Interviewer: This site on mouse resistin-like alpha is mostly loop, with leucine and aromatic side chains beside polar residues and backbone groups. A binder has to cover the greasy parts while leaving the polar ones with partners.

The target sequence is: DETIEIIVENKVKELLANPANYPSTVTKTLSCTSVKTMNRWASCPAGMTATGCACGFACGSWEIQSGDTCNCLCLLVDWTTARCCQLS

The starting antibody Fv is: VH: QVQLVQSGAEVKKPGASVKVSCKASGYTFTDDAIHWVRQAPGQGLEWMGMIYPEKGLTKYNEKFKGKATMTSDTSASTAYMELSSLRSDDTAVYYCARNKYEEPYIDYWGQGTTVTVSS VL: DIVMTQSPSTLSASVGDRVTITCKASQSISKSLAWYQQKPGKAPKLLISDATNLQSGVPSRFSGSGSGTEFTLTISSLQPDDFATYFCQQSWDGPVTFGQGTKLEIK

The two are predicted to dock like this:
């Protein structure tokens, strides 16, 4: 003669012991890489987001287009670097 | 109002040098770039190089390395371009032009300086 | 170097005409293109930046279009003041290069 409390406790233990009953709590990893071009534009690989840009030859002016592409706004730059990241 | 005033016309013999000046007004000279562009008679425009006056940083078209030297005097708000070892095919109008730092184009041009190289 | 090729080299037109001038880049330059107007004996004047952006003080009859390798400058209704030589200029990669020019003449 089991009490309802024991039955519930046993059922809860059974459910918690089965990994299929857990929502996937995958720890996402931030992966970053840099993309460098020798012109005013650098685009991140598919699935990655540009988190910042750097521009060669004393250019401190840039923007990010479409979330994935750095555009250095000075007329001439030696290079453009996009810092690209994704959670995976 | 942005204005670039260049030095007057020059007539030179082959082998000589010439120094063209470009005095800027109407903006903070050290904020922006100065470009040099030439136009030979009846020809198009040819970019020669540029200078950022604040730190004297230069970039040259490879064709003009050793031919052109670009400098600036920030206390006088003046850019200079010196052409050495002049030849007859250096005969052209030479323009200085302002490129606002964060904009990818040239917006104001000097009136041009005609340099004529003849024997 | 990025070669900018303009066509036509010379264009004859009448006041009131609609005119298009084409500039072709030897490789993709995205929208990194400017258009300049030059009258005889004068310095060039900036008309359009970034392929499509009309500069302040430039009449609205001027417009630019294109991206990648082909660009056009359009004058919707020619005025006497528009007879000049027009140059395109790329700013995507060094050195800066200009098209050879298109001379717009009165017919």
């Amino acid at each position: 003669d089991e009490t309802i409390e024991i039955i519930v406790e046993n059922k809860v233990k059974e459910l918690l012991a089965n990994p299929a009953n857990y929502p996937s709590t995958v720890t996402k990893t931030l992966s970053c890489t840099s993309v460098k071009t020798m012109n005013r534009w650098a685009s991140c690989p598919a699935g990655m987001t540009a988190t910042g840009c750097a521009c060669g030859f004393a250019c401190g002016s840039w923007e990010i287009q479409s979330g994935d592409t750095c555009n250095c706004l000075c007329l001439l730059v030696d290079w453009t670097t996009a810092r690209c990241c994704q959670l995976s | 109002q942005v204005q670039l005033v260049q030095s007057g016309a020059e007539v030179k013999k082959p082998g000589a040098s010439v120094k063209v000046s470009c005095k800027a007004s109407g903006y903070t000279f050290t904020d922006d770039a100065i470009h040099w562009v030439r136009q030979a008679p009846g020809q198009g425009l040819e970019w020669m190089g540029m200078i950022y006056p604040e730190k004297g940083l230069t970039k040259y078209n490879e064709k003009f390395k050793g031919k052109a030297t670009m400098t600036s005097d920030t206390s006088a708000s003046t850019a200079y371009m010196e052409l050495s070892s002049l030849r007859s095919d250096d005969t052209a109008v030479y323009y200085c032009a302002r490129n606002k730092y964060e904009e990818p184009y040239i917006d104001y041009w000097g009136q041009g300086t005609t340099v004529t190289v003849s024997s | 170097d990025i070669v900018m090729t303009q066509s036509p080299s010379t264009l004859s037109a009448s006041v009131g005409d609609r005119v298009t001038i084409t500039c072709k880049a030897s490789q993709s330059i995205s929208k990194s293109l400017a258009w300049y107007q030059q009258k005889p004996g004068k310095a060039p004047k900036l008309l359009i930046s970034d392929a499509t952006n009309l500069q302040s003080g430039v009449p609205s009859r001027f417009s630019g279009s294109g991206s990648g390798t082909e660009f056009t400058l359009t004058i919707s209704s020619l005025q006497p003041d528009d007879f000049a030589t027009y140059f395109c200029q790329q700013s995507w990669d060094g050195p800066v290069t200009f098209g050879q020019g298109t001379k717009l003449e009165i017919k």

How should I read the comparisons?

Designer: Every structure and every change in binding here is a prediction, not a measurement. Each variant is compared with the template, the best design so far. Binder residues carry VH or VL and are numbered sequentially along each chain, not by an antibody scheme. Unprefixed residues are the target's.

Interviewer: What happens with VH M50->Y, VH Y101->R and VL S30->A?

Designer: The variant ranks far lower. In the template, VH M50 rests on F57, VL S30 grazes W41, and VH Y101 in CDR-H3 hydrogen-bonds to the backbone of A58 and G60 while lying against C59 and C74. The variant cannot be placed reliably, so no single substitution can be blamed.

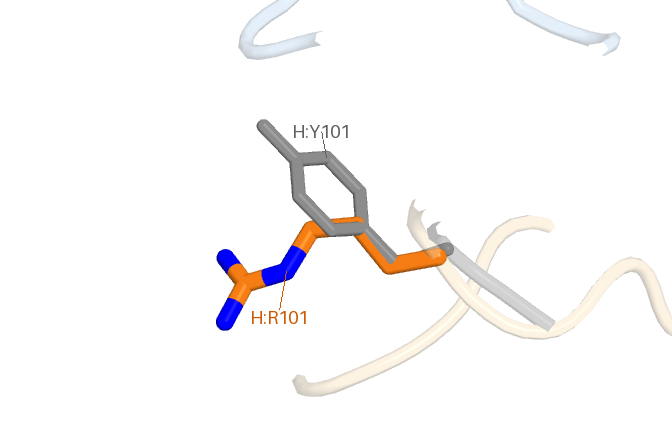
VH Y101->R, with the old binder laid onto the new pose, the old side chain gray and the new orange; target residues, otherwise blue, are too distant to draw. Each close-up shows one of several predicted models, with close polar atoms joined by dashes; the description keeps to bonds found in a majority of the models.

Interviewer: And VH N99->E with VH Y105->F, both in CDR-H3?

Designer: Predicted binding is essentially unchanged, so the template stays. VH E99 keeps the contact with L75, bonds to its backbone and reaches C74, while either ring at VH 105 only brushes L75. However, VH Y101 loses its bonds to A58 and G60, which may cancel the gain.

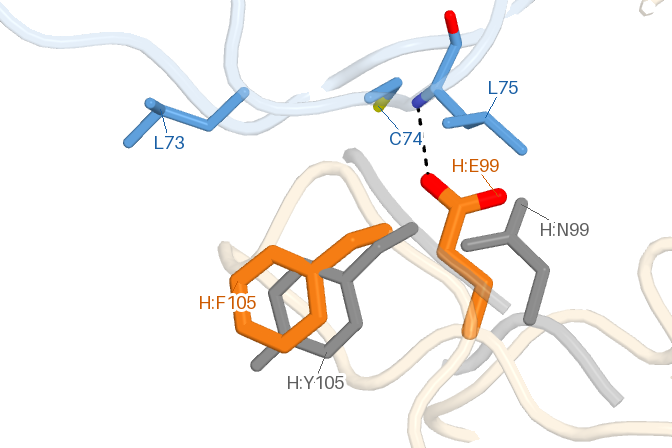
VH N99->E and VH Y105->F beside target L73, C74 and L75.

Interviewer: What about VH K59->Y with VL S32->W?

Designer: Computed binding goes down. VH K59 in CDR-H2 forms a salt bridge with D78, and VL S32 in CDR-L1 hydrogen-bonds to R40 and W41. Bulky rings could disrupt both, though the new pose is too uncertain to tell.

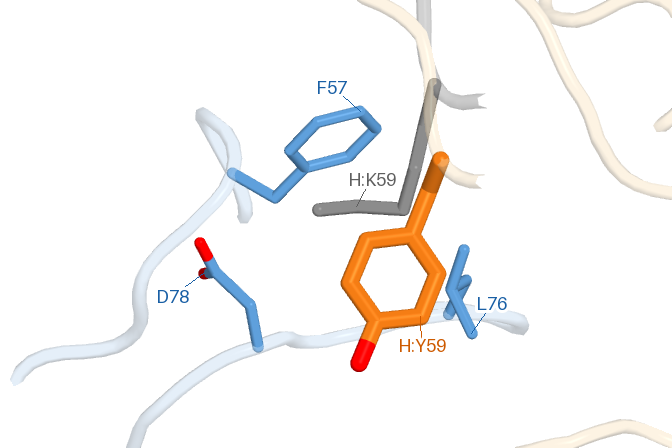
VH K59->Y with target F57, L76 and D78.

Interviewer: How does VL S30->R fare alone?

Designer: It ranks higher and becomes the template. Where serine hardly reaches W41, arginine lies against it, suggesting that a longer side chain covers the indole better. A backbone bond from VH E103 to L73 is lost along the way.

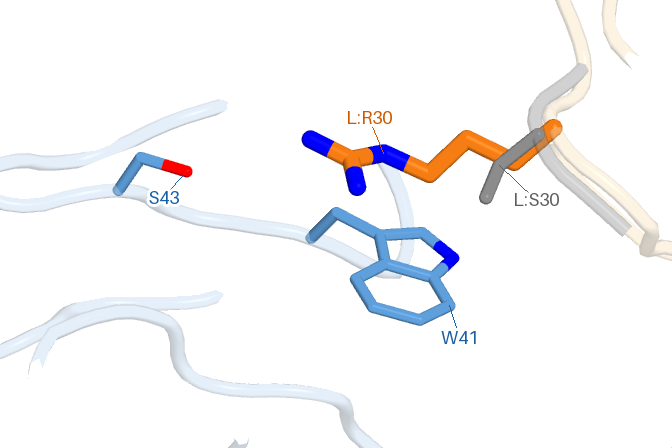
VL S30->R near target W41 and S43.

Interviewer: What of VH E103->I, VL R30->I and VL W92->Y?

Designer: Predicted affinity is higher, and all three carry forward. VH I103 restores the backbone bond to L73, and VL I30 still covers W41. In CDR-L3, VL Y92 keeps tryptophan's packing against N39 and W41, adding a hydrogen bond to N39 and a backbone bond to R40. The credit cannot be divided among them.

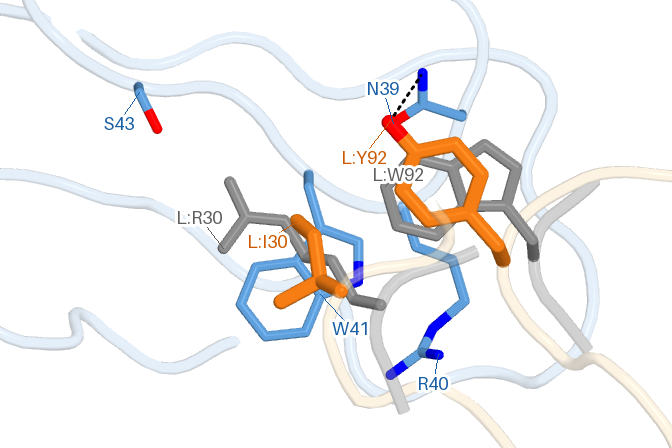
VL W92->Y and VL R30->I with target N39, R40 and W41.

Interviewer: And VL Y92->T?

Designer: That is predicted to be damaging. Threonine still touches N39 but gives up the W41 packing and the hydrogen bonds to N39 and R40. VH M50 and VH K59 also leave L76, so the cost may extend beyond this position.

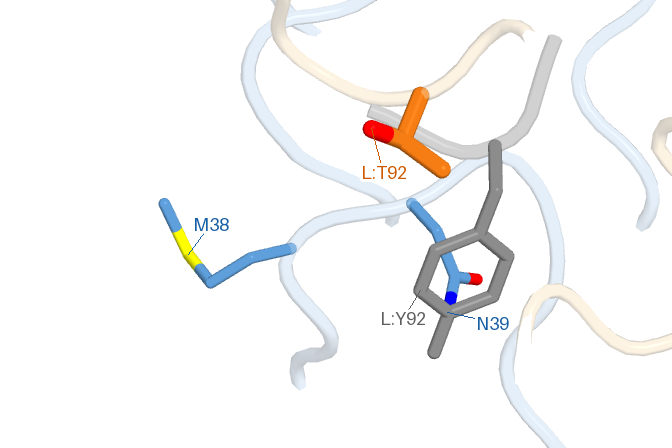
VL Y92->T near target M38 and N39, with the old binder laid onto the new pose.

Interviewer: What do VH K59->I and VH Y101->K do?

Designer: Predicted binding is sharply reduced. VH I59 keeps F57 but loses L76 and the D78 salt bridge, and VH K101 finds no stable partner in place of tyrosine's. Neighboring CDR-H2 residues also let go of F57. Either substitution could be responsible.

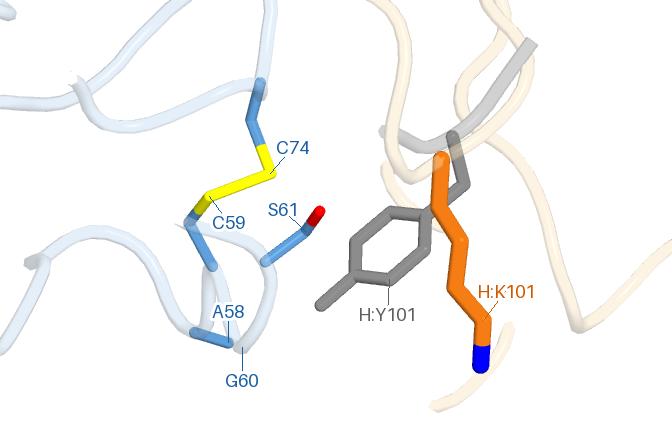
VH Y101->K with target A58, C59, G60 and C74.

Interviewer: How about VH L57->W, VH Y101->M and VL V96->W?

Designer: This ranks far below the template, with no trustworthy pose. Tryptophans replace smaller side chains that meet F57, from VH 57, and L75 and L76, from VL 96, while methionine lacks tyrosine's hydroxyl. Crowding and lost hydrogen bonds are plausible but unconfirmed.

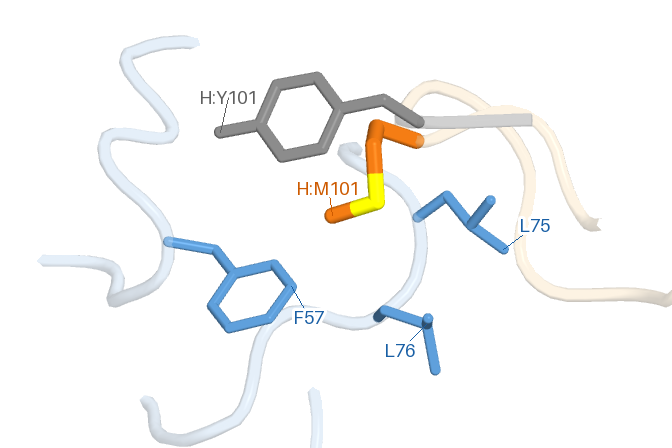
VH Y101->M near target F57, L75 and L76, with the old binder laid onto the new pose.

Interviewer: And VL I30->R with VL Y92->A?

Designer: The pair is predicted to be tolerated, leaving the template as it is. VL A92 loses N39 but retains the R40 backbone bond and contact with W41. VL R30 stays on W41 and adds a hydrogen bond to Q65, perhaps compensating.

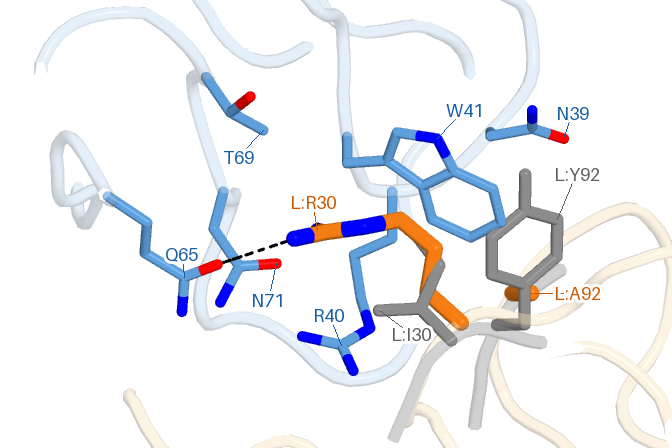
VL Y92->A and VL I30->R with target N39, R40, W41 and Q65.

Interviewer: What follows from VL G94->I?

Designer: Computed binding drops steeply. This CDR-L3 glycine only skims L76, and isoleucine only skims L75, yet VH H35, VH W47 and VH M50 lose L75, L76 and F57 respectively. The loop probably needs glycine's small size or backbone freedom to seat the target.

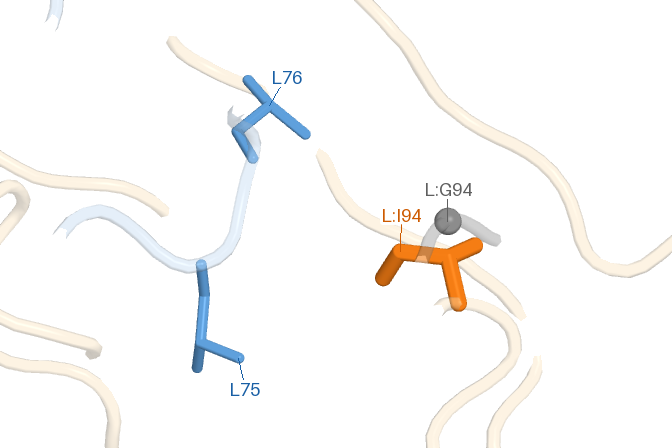
VL G94->I beside target L75 and L76.

Interviewer: What about VL Y92->A with VL P95->T?

Designer: Predicted affinity is lower. Here VL A92 loses tyrosine's hydrogen bonds and keeps only glancing contacts. VL P95 has no steady target contact, and threonine merely brushes L76. Since alanine is tolerated alongside VL R30, proline may help shape the loop, but that effect is not isolated.

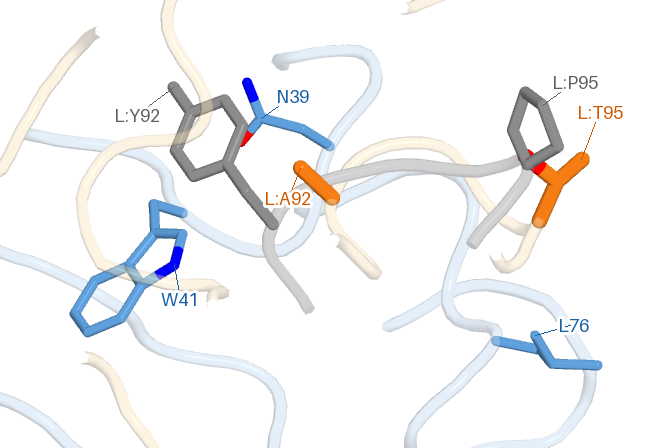
VL Y92->A and VL P95->T with target N39, W41 and L76.

Interviewer: And VH Y101->R with VH E102->D?

Designer: It ranks about level and is not adopted. Arginine keeps the bond to the A58 backbone, though not tyrosine's other contacts, and aspartate meets S61 as glutamate does. Tyrosine is therefore not indispensable at VH 101, at least in this pairing.

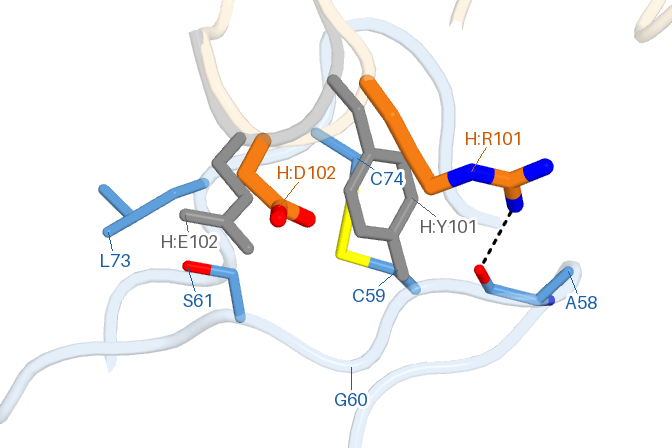
VH Y101->R and VH E102->D with target A58, G60, S61 and C74.

Interviewer: How do VH I103->E, VH Y105->K and VL Y92->A compare?

Designer: Computed binding holds about steady, and the template remains. VH E103 loses the L73 backbone bond, VL A92 hardly engages the target, and VH 105 stays marginal to L75. New W41 packing by VL K31 and VL S32, plus a salt bridge from VL D50 to R40, may offset the losses.

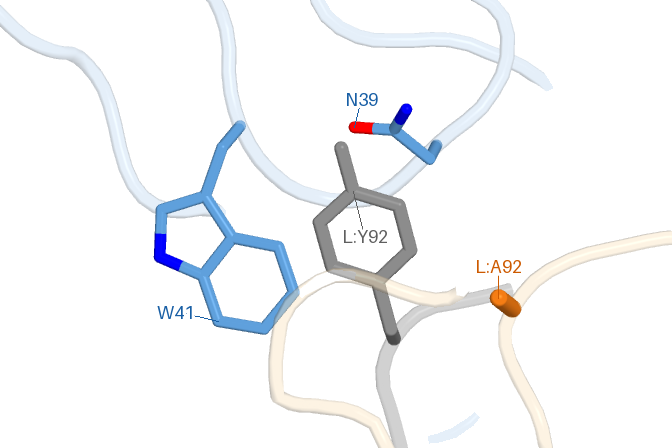
VL Y92->A beside target N39 and W41.

Interviewer: What happens with VL D93->Q and VL V96->Y?

Designer: Together they are predicted to be advantageous, giving a new template. VL Q93 hydrogen-bonds to N39, which aspartate only rests against. VL Y96 keeps valine's L75 contact, trades L76 for R40 and bonds to the L75 backbone, a suitable role for a ring with a polar tip. VH contacts shift too: VH M50 moves from F57 to L75, and VH K59 bonds to the L75 backbone. Neither substitution can claim the gain alone.

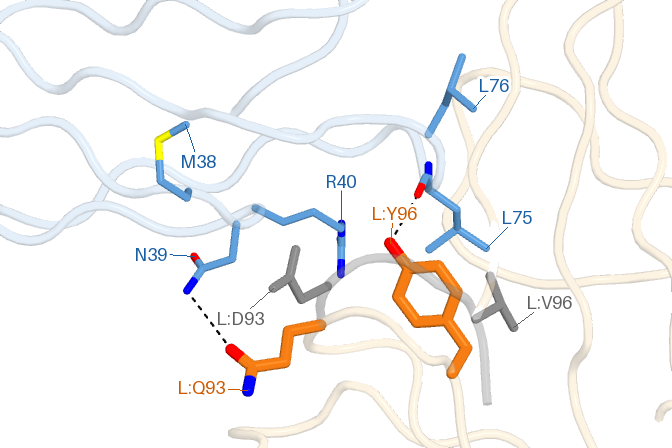
VL V96->Y and VL D93->Q with target N39, R40, L75 and L76.

Interviewer: And VH Y101->I with VL I30->L?

Designer: Predicted affinity is much lower. In this template VH Y101 bonds to the F57 backbone and lies against C74 and L76, whereas isoleucine keeps only L76. VL L30 still covers W41, so the VH substitution, whose side chain cannot hydrogen-bond, seems the likelier cause.

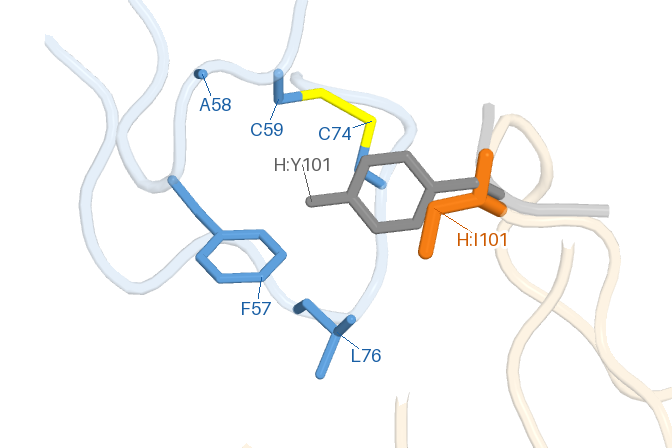
VH Y101->I with target F57, C74 and L76.

Interviewer: What about VH I103->E, VL I30->R and VL Q93->D?

Designer: Predicted binding is about the same, so the template stands. VL R30 keeps W41 and adds hydrogen bonds to Q65 and T69, while VL D93 loses the bond to N39. VH 103 is peripheral with either residue. Gains and losses may balance.

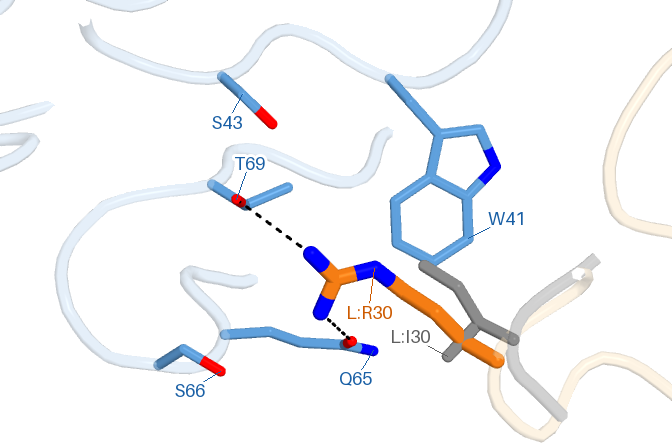
VL I30->R with target W41, Q65 and T69.

Interviewer: Which design ranks best overall?

Designer: The one carrying VH E103->I, VL S30->I, VL W92->Y, VL D93->Q and VL V96->Y. It ranks far higher than the start, and its modelled interface is moderately confident.

Its sequence is: VH: QVQLVQSGAEVKKPGASVKVSCKASGYTFTDDAIHWVRQAPGQGLEWMGMIYPEKGLTKYNEKFKGKATMTSDTSASTAYMELSSLRSDDTAVYYCARNKYEIPYIDYWGQGTTVTVSS VL: DIVMTQSPSTLSASVGDRVTITCKASQSIIKSLAWYQQKPGKAPKLLISDATNLQSGVPSRFSGSGSGTEFTLTISSLQPDDFATYFCQQSYQGPYTFGQGTKLEIK

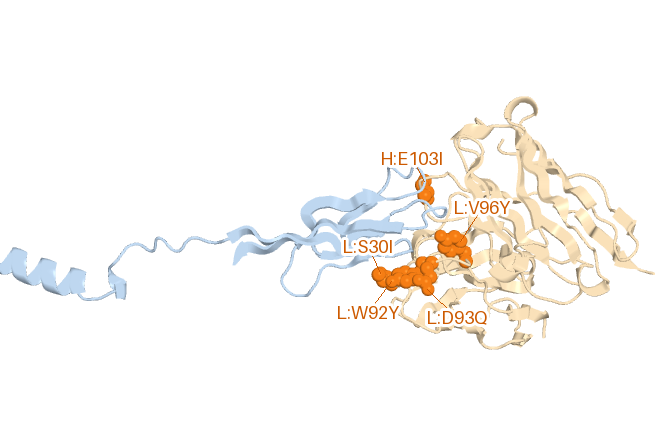
The whole final complex, target pale blue and binder pale orange, with side chains that differ from the start as orange spheres.

Interviewer: So what does this target want from a binder?

Designer: The predictions favor nonpolar cover for L75 and L76, combined with hydrogen bonds to nearby backbone. VH H35, VH M50, VH L57 and VH P104 supply packing, while VH K59, VH Y101 and VL Y96 do both jobs. VH 101 seems to want a side chain that reaches the backbone and bonds to it. Tyrosine does, and arginine does in one of its two variants, while variants containing lysine, methionine or isoleucine rank far lower, always with other substitutions present.

Around W41, they favor a side chain larger than serine at VL 30, either isoleucine or arginine, with VL Y92 and VL Q93 bonding to the stretch from N39 to W41. Alanine at VL 92 is tolerated in some combinations, but threonine alone is unfavorable. They also argue against isoleucine in place of VL G94 and, less certainly, against replacing VH K59 or VL P95, or putting tryptophan at VL 32, VL 96 or VH 57.